# Nanobody replacements against UPF0102 protein SAMN02745118_01398

The target was UPF0102 protein SAMN02745118_01398, from Halanaerobiales.

Target sequence: MMLSKQELGRLGEKLASKYLLKKEYQIIEQNYRCRLGEIDIIAYKDNYFIFVEVKAKQNQNFGLPQEEVDFRKQQKIQQVARYYISQNPDLNVDFRFDVIAILYQGDDDYQLSHLRNAFSVV

Starting nanobody, numbered sequentially rather than by an antibody scheme: EVQLVESGGGLVKPGGSLRLSCAASGFPIGVFRMAWFRQAPGKEREFVSAISFPRRTHYADSVKGRFTISRDNAKNSLYLQMNSLRAEDTAVYYCARPLYYSKSFDEDVFDYWGQGTLVTVSS

Here is the predicted structure of the unmutated complex.
């Protein structure tokens, strides 16, 4: 059964969050928004802030969503991340950008790929 | 390993002030949500205040305007400035951190606790 675009997005973020928790990430923010844009998940692990873009598709054929984030989206995410970190300048932490791609196949059936360091700061 | 050690408790008269400290080790305090809870004799532990990245604060209605939560990332310490103290503020105060993300401030979502520091407000 096909989920709506909104339902699929919420499910994707829920699955991504469960995955990150199982991998011992701490989730700091979900659906962070500011004037510059938005970030799906902000997590922390091993002295890194990890800014996560979640991509979800439902497809009966197969194949995970492309993990690439287009250049304009990368720039927007980078701007939001820099703003977020600047709000507490006393912290000495690194940061990186990850992508979690999810293919929902129905019921409790899905595939998940986690691409660490999917793009860098320009 | 995660450790939380509270200090600064003591005896104070109504209307007085105290500043509690919580020294954290094993994690950078500025990244994680941190909270103060308190437990009066014969009562359940209750939420007092929380601070989250970057500087978001929450307060129980009973302490708003009188208590201020803060932290010092360089000293890896959490603070609770308590002003205009009342007899009902008498309690053991605890510093706490959750293991995992939660929007809730119920004590059940907090996994790491200090030993507590006693605050007594008495004439």

All structures and binding outcomes were computed predictions, untested by experiment.

## Step 1: F32L, F53Y, R55K, R56N

Once F32L, F53Y, R55K and R56N were in the sequence, predicted affinity was about unchanged. The set removed an aromatic ring from CDR1, while CDR2 gained a hydroxyl and lost a positive charge. Neither this variant nor the starting design could be placed reliably on the target, so there were no contacts to compare. The start remained the running best.

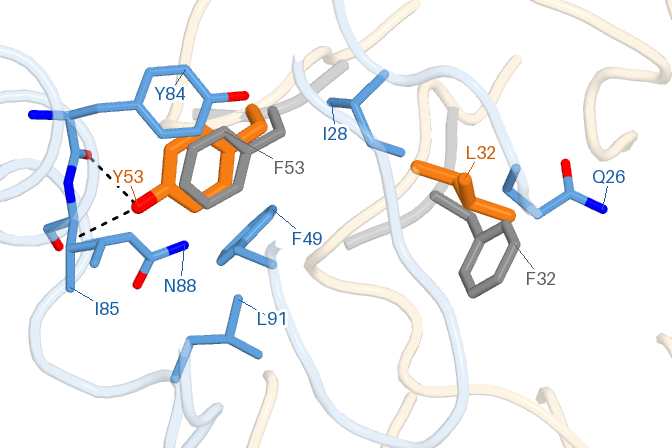
F53Y and F32L, with old side chains in gray, new ones in orange, and target residues including Gln26, Ile28, Phe49 and Tyr84 in blue. Only one of the repeated predictions is pictured each time, with dashes for its possible hydrogen bonds; the discussion ignores those that don't recur across predictions.

## Step 2: P28W

Once P28W was made, the modelled interaction with the target was undermined. A compact proline in CDR1, which restricts the backbone, became a bulky indole. Either the added size or the lost restraint could have mattered, but the binding geometry stayed too uncertain to say. The replacement was dropped.

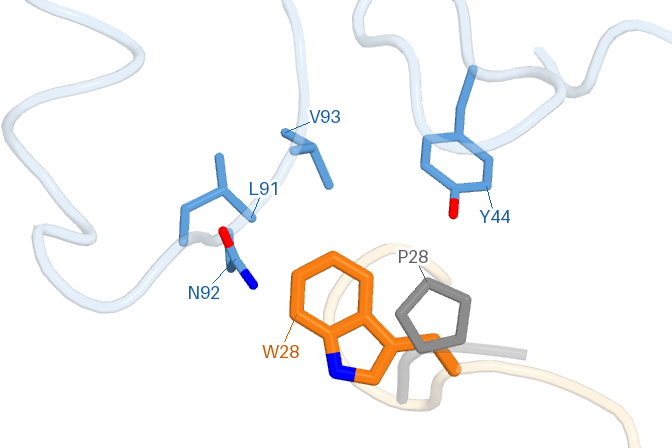
P28W, shown with target residues Tyr44, Leu91, Asn92 and Val93.

## Step 3: G30R, V31Y, F32T, F53V

The predicted effect of G30R, V31Y, F32T and F53V on binding was unfavorable. Binder positions 30 and 31 grew considerably, while the phenylalanines at 32 and 53 gave way to small, branched side chains. No dependable complex emerged to explain the loss, and the set was discarded.

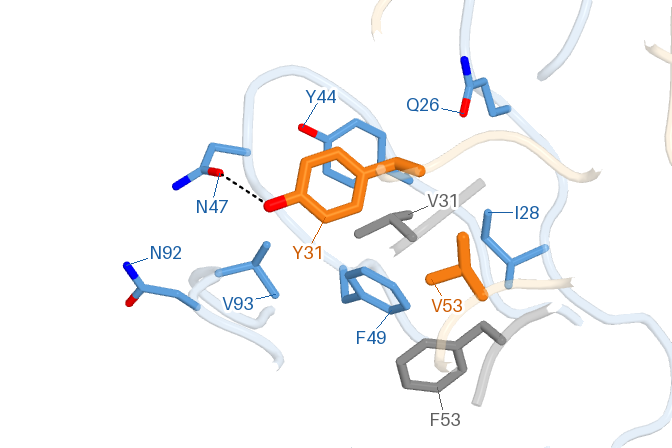
V31Y and F53V, with target residues including Ile28, Tyr44, Asn47 and Phe49.

## Step 4: L99H

The L99H variant was predicted to be about as good a binder as the running best. It exchanged a hydrophobic CDR3 side chain for a polar ring, but the nanobody's position on the target remained unresolved. The binder kept Leu99.

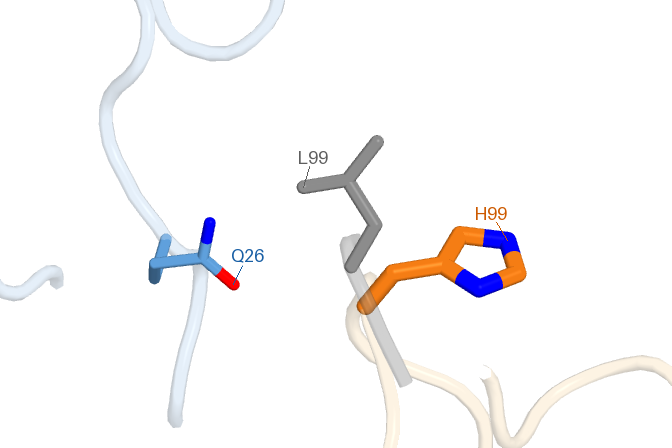
L99H, shown with target Gln26.

## Step 5: P28V, F53M, R55D, L99G

The set P28V, F53M, R55D and L99G underperformed the running best in the prediction. It altered all three binder loops, reversing the charge at position 55 and removing the side chain at 99. With no trustworthy contacts and several changes at once, the loss could not be assigned to any one replacement. The set was not kept.

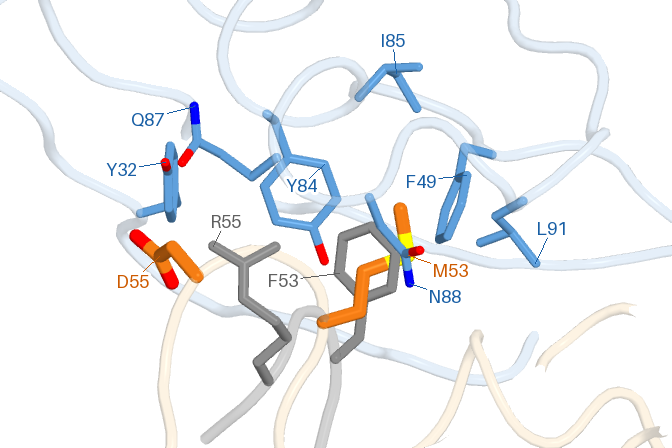
F53M and R55D, with target residues including Tyr32, Phe49, Tyr84 and Gln87.

## Step 6: P28Y, F53I

With P28Y and F53I in the sequence, expected affinity was lower. CDR1 gained an aromatic ring and CDR2 lost one. The result resembled that of P28W, although the isoleucine could also have been responsible, and the uncertain placement offered no explanation. The starting design was still the running best.

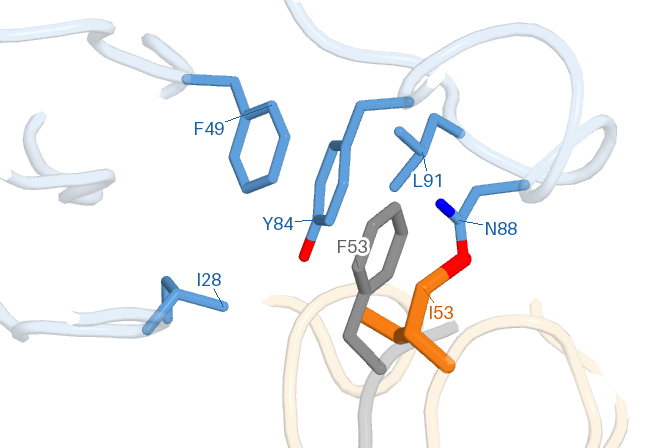
F53I, shown with target residues Ile28, Phe49, Tyr84, Asn88 and Leu91.

## Step 7: Y100N

Once Y100N was made, the predicted interaction with the target was strengthened. The design with Tyr100 had no well-defined binding mode, whereas this variant settled into one, with Asn100 of CDR3 resting against Leu21 in a target helix.

Next to it, binder Tyr101 formed a backbone-to-backbone hydrogen bond with target Ile27 and lay along the strand from Ile27 to Gln30. A plausible inference was that the smaller, polar asparagine let CDR3 approach closely enough to pair with that strand. Because the replacement was made alone, the gain belonged to it, and Y100N was carried forward.

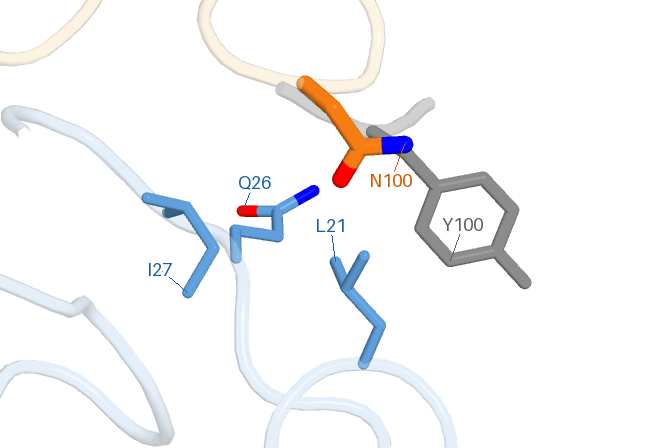
Y100N, shown with target residues Leu21, Gln26 and Ile27.

## Step 8: P28F

The computed effect of P28F on binding was unfavorable. Binder Pro28 had rested against target Tyr44, and with phenylalanine there the nanobody could no longer be placed with confidence. Aromatic rings often pair well, but a nearby tyrosine was evidently not enough. Together with P28W, this suggested that large rings fitted poorly at this position. The replacement was rejected.

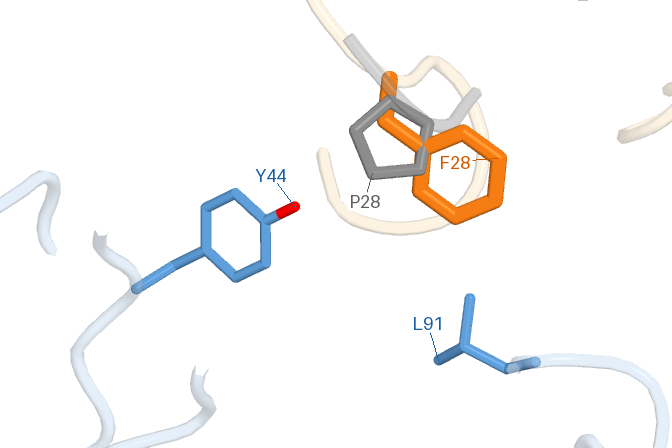
P28F, shown with target residues Tyr44 and Leu91.

## Step 9: G30W, F32Y, L99T, N100L

The variant with G30W, F32Y, L99T and N100L was predicted to be a far worse binder than the running best. Beforehand, binder Gly30 had grazed target Asn88 and Leu91, and binder Phe32 had lain against target Gln26, Ile28 and Tyr44. In CDR3, Leu99 had brushed target Gln26 and Asn100 had met target Leu21.

Afterward, no reliable arrangement remained. Tryptophan may have crowded the target loop where glycine had fitted, and leucine lacked the amide introduced in step 7, but neither cause was isolated. The set was discarded.

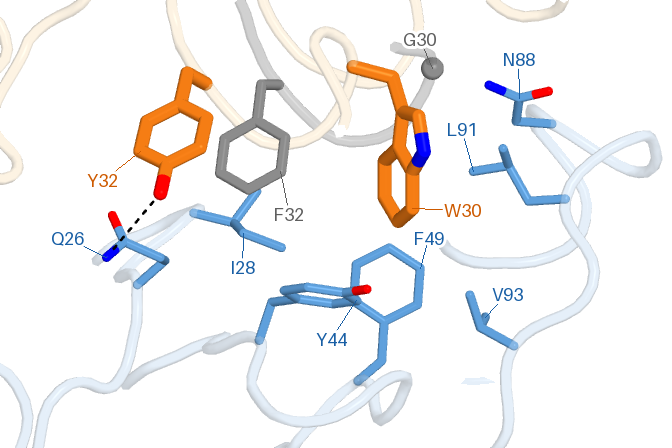
G30W and F32Y, with target residues including Gln26, Ile28, Tyr44, Asn88 and Leu91.

## Step 10: F32L, P54T, L99V, Y101W

The set F32L, P54T, L99V and Y101W roughly matched the running best in predicted binding. Binder Leu32 held on to target Gln26 and Ile28 but lost Tyr44. Binder Thr54 reached target Tyr84 as well as Gln87, and binder Val99 made a backbone hydrogen bond to target Gln26. Binder Trp101 reproduced the tyrosine's backbone bond and its packing along the strand, suggesting that either ring could serve there.

Elsewhere, binder Phe53 gained contact with target Ile85 and framework Asn73 bonded to target Asp90, while binder Val31 lost target Ile28. The rearranged contacts brought no net advantage, and the set was not adopted.

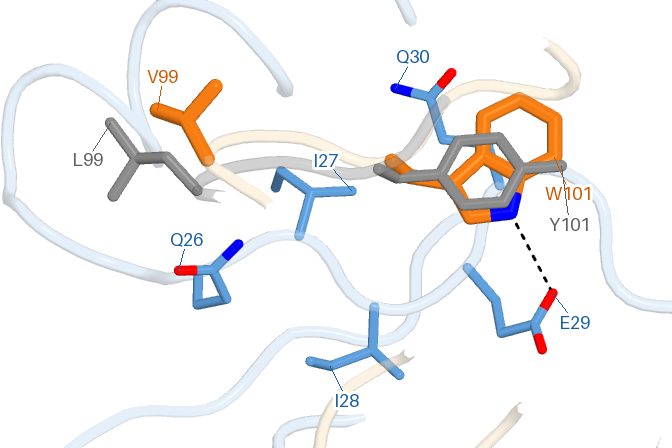
Y101W and L99V, shown with target residues Gln26 through Gln30.

## Step 11: P28K, F53M

Once P28K and F53M were in the sequence, predicted affinity was far higher. Where binder Pro28 had simply leaned on target Tyr44, Lys28 hydrogen-bonded to target Asn47 and to the backbone of Leu91 and Asn92, and also packed against Leu91. Lysine carries a hydrogen-bond donor on a long, flexible chain, which probably suited the oxygen atoms exposed by these loops.

Binder Phe53 had contacted target Tyr84, Gln87, Asn88 and Leu91, whereas Met53 lay against target Tyr32, Tyr84 and Gln87. Framework Asn73 gained a hydrogen bond to the backbone of target Pro89 and contact with Leu91. The backbone of binder Leu99 bonded to target Gln26, while binder Phe32 lost target Tyr44.

The lysine's new bonds were an appealing explanation, but neither replacement was tested alone. Both were carried forward.

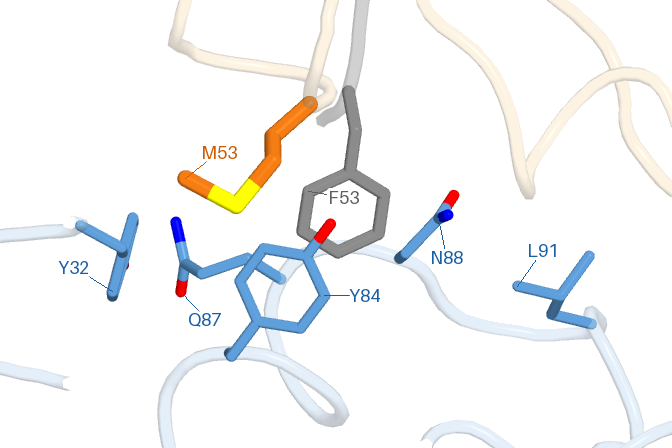
F53M, shown with target residues Tyr32, Tyr84, Gln87, Asn88 and Leu91.

## Step 12: K28Y, S52K

Once K28Y and S52K were made, the modelled interaction was severely undermined. Binder Tyr28 still touched target Leu91 but made none of the lysine's hydrogen bonds. Binder Gly30 also lost its backbone bond to target Asn88, and framework Asn73 lost its hold on target Pro89 and Leu91.

Binder position 52 only skimmed target Glu29, whether as serine or lysine. The contacts therefore pointed to K28Y as the likelier cause, in line with the earlier aromatics at 28, though S52K could not be cleared. Both were dropped.

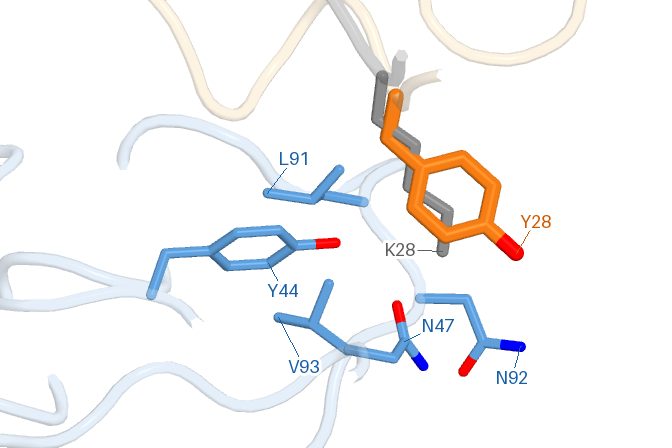
K28Y, shown with target residues Tyr44, Asn47, Leu91, Asn92 and Val93.

## Step 13: I29L, R55G, K103D, F110Y

The predicted effect of I29L, R55G, K103D and F110Y on binding was favorable. Binder Arg55 had made only glancing contact with target Gln87, and Gly55 had no lasting contact. The other three positions did not engage the target consistently before or after.

The main shift was at binder Met53, which left target Tyr32 and Gln87 for the hydrophobic Phe49 and Ile85 and gained a backbone hydrogen bond to Asn88. Framework Asn73 lost its bond to target Pro89. Glycine may have given CDR2 the freedom to seat the methionine better, or the reduced positive charge may have helped, but these remained inferences about a combined change. All four replacements entered the running best.

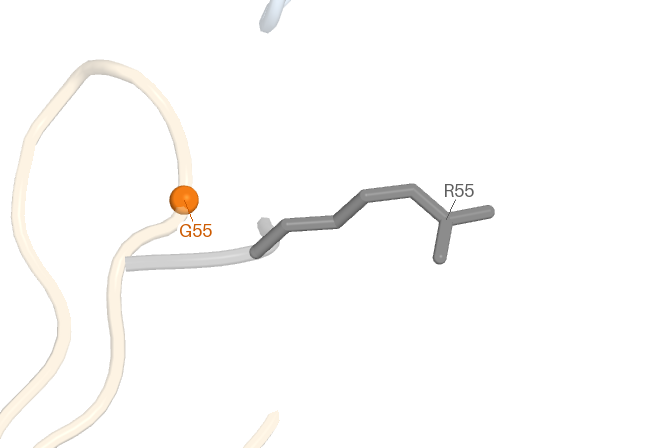
R55G, with the old binder laid onto the new pose and no target residue near enough to be drawn.

## Step 14: F32L, M53F, P54G, L99T

The variant with F32L, M53F, P54G and L99T was computed to be a worse binder than the running best. Binder Leu32 retained target Gln26 but lost Ile28. Binder Pro54 had packed against Tyr84 and Gln87 in a target helix, whereas Gly54 scarcely reached Gln87.

Binder Phe53 kept the same partners as methionine, and Thr99 remained as marginal to target Gln26 as leucine had been. Thinner packing at 32 and 54 thus seemed the likelier cause. Leu32 had been tolerated in step 10, but there it still reached target Ile28. The set was not kept.

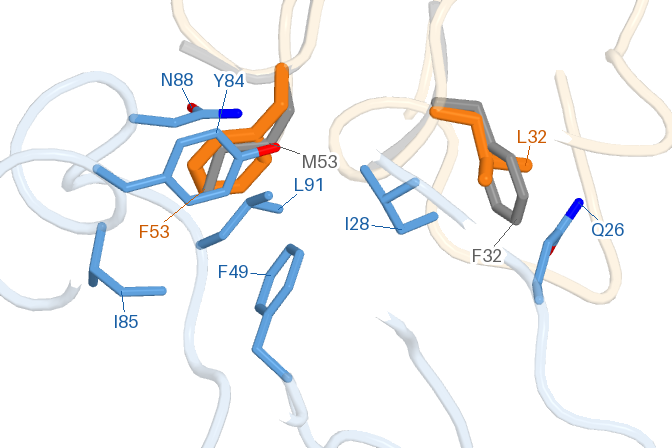
M53F and F32L, with target residues including Gln26, Ile28, Phe49, Tyr84 and Ile85.

## Step 15: L99Q

L99Q approximately matched the running best in predicted binding. Leucine and glutamine both only brushed target Gln26, which suggested that this binder side chain contributed little to the interface. Leu99 was retained.

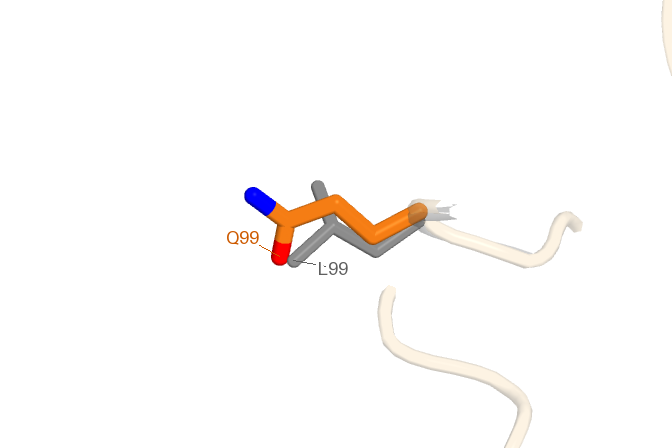
L99Q, with no target residue near enough to be drawn.

## The final design

The best design overall came from step 13 and carried P28K, I29L, F53M, R55G, Y100N, K103D and F110Y. It was predicted to bind far better than the start, with a confidently modelled interface.

Final sequence: EVQLVESGGGLVKPGGSLRLSCAASGFKLGVFRMAWFRQAPGKEREFVSAISMPGRTHYADSVKGRFTISRDNAKNSLYLQMNSLRAEDTAVYYCARPLNYSDSFDEDVYDYWGQGTLVTVSS

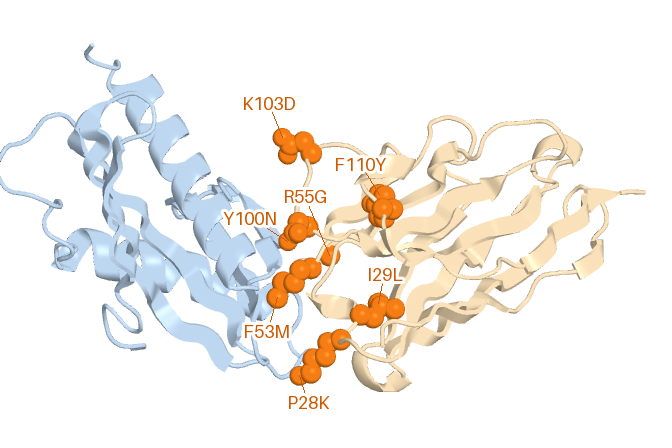
The whole final complex, with the target in pale blue, the binder in pale orange and the side chains that differ from the start as orange spheres.

## What the predictions favored against this target

In CDR3, the predictions favored a compact, polar residue at 100 followed by an aromatic at 101. Binder Asn100, the only replacement shown to help on its own, touched target Leu21 and hydrogen-bonded to the backbone of Ile27. Binder Tyr101 paired with the same backbone and covered the strand through Gln30, and tryptophan made equivalent contacts.

In CDR1, they favored a long hydrogen-bond donor at 28, where lysine reached target Asn47 and the backbone of Asn92. Binder Gly30 bonded through its backbone to target Asn88. Hydrophobic side chains followed, with binder Val31 against target Ile28, Tyr44, Phe49 and Leu91, and binder Phe32 against target Gln26 and Ile28.

In CDR2, the favored design placed hydrophobic Met53 among target Phe49, Tyr84, Ile85, Asn88 and Leu91, although an advantage over phenylalanine was never isolated. Binder Pro54 covered target Tyr84 and Gln87. Framework Asn73 also took part, bonding to target Asn88 and resting against Asp90 and Leu91.

The predictions argued most clearly against aromatic residues at binder position 28. Bulky residues at 30, leucine at 100 and glycine at 54 also looked best avoided, though each appeared only alongside other replacements. Changing position 99 alone offered no predicted gain.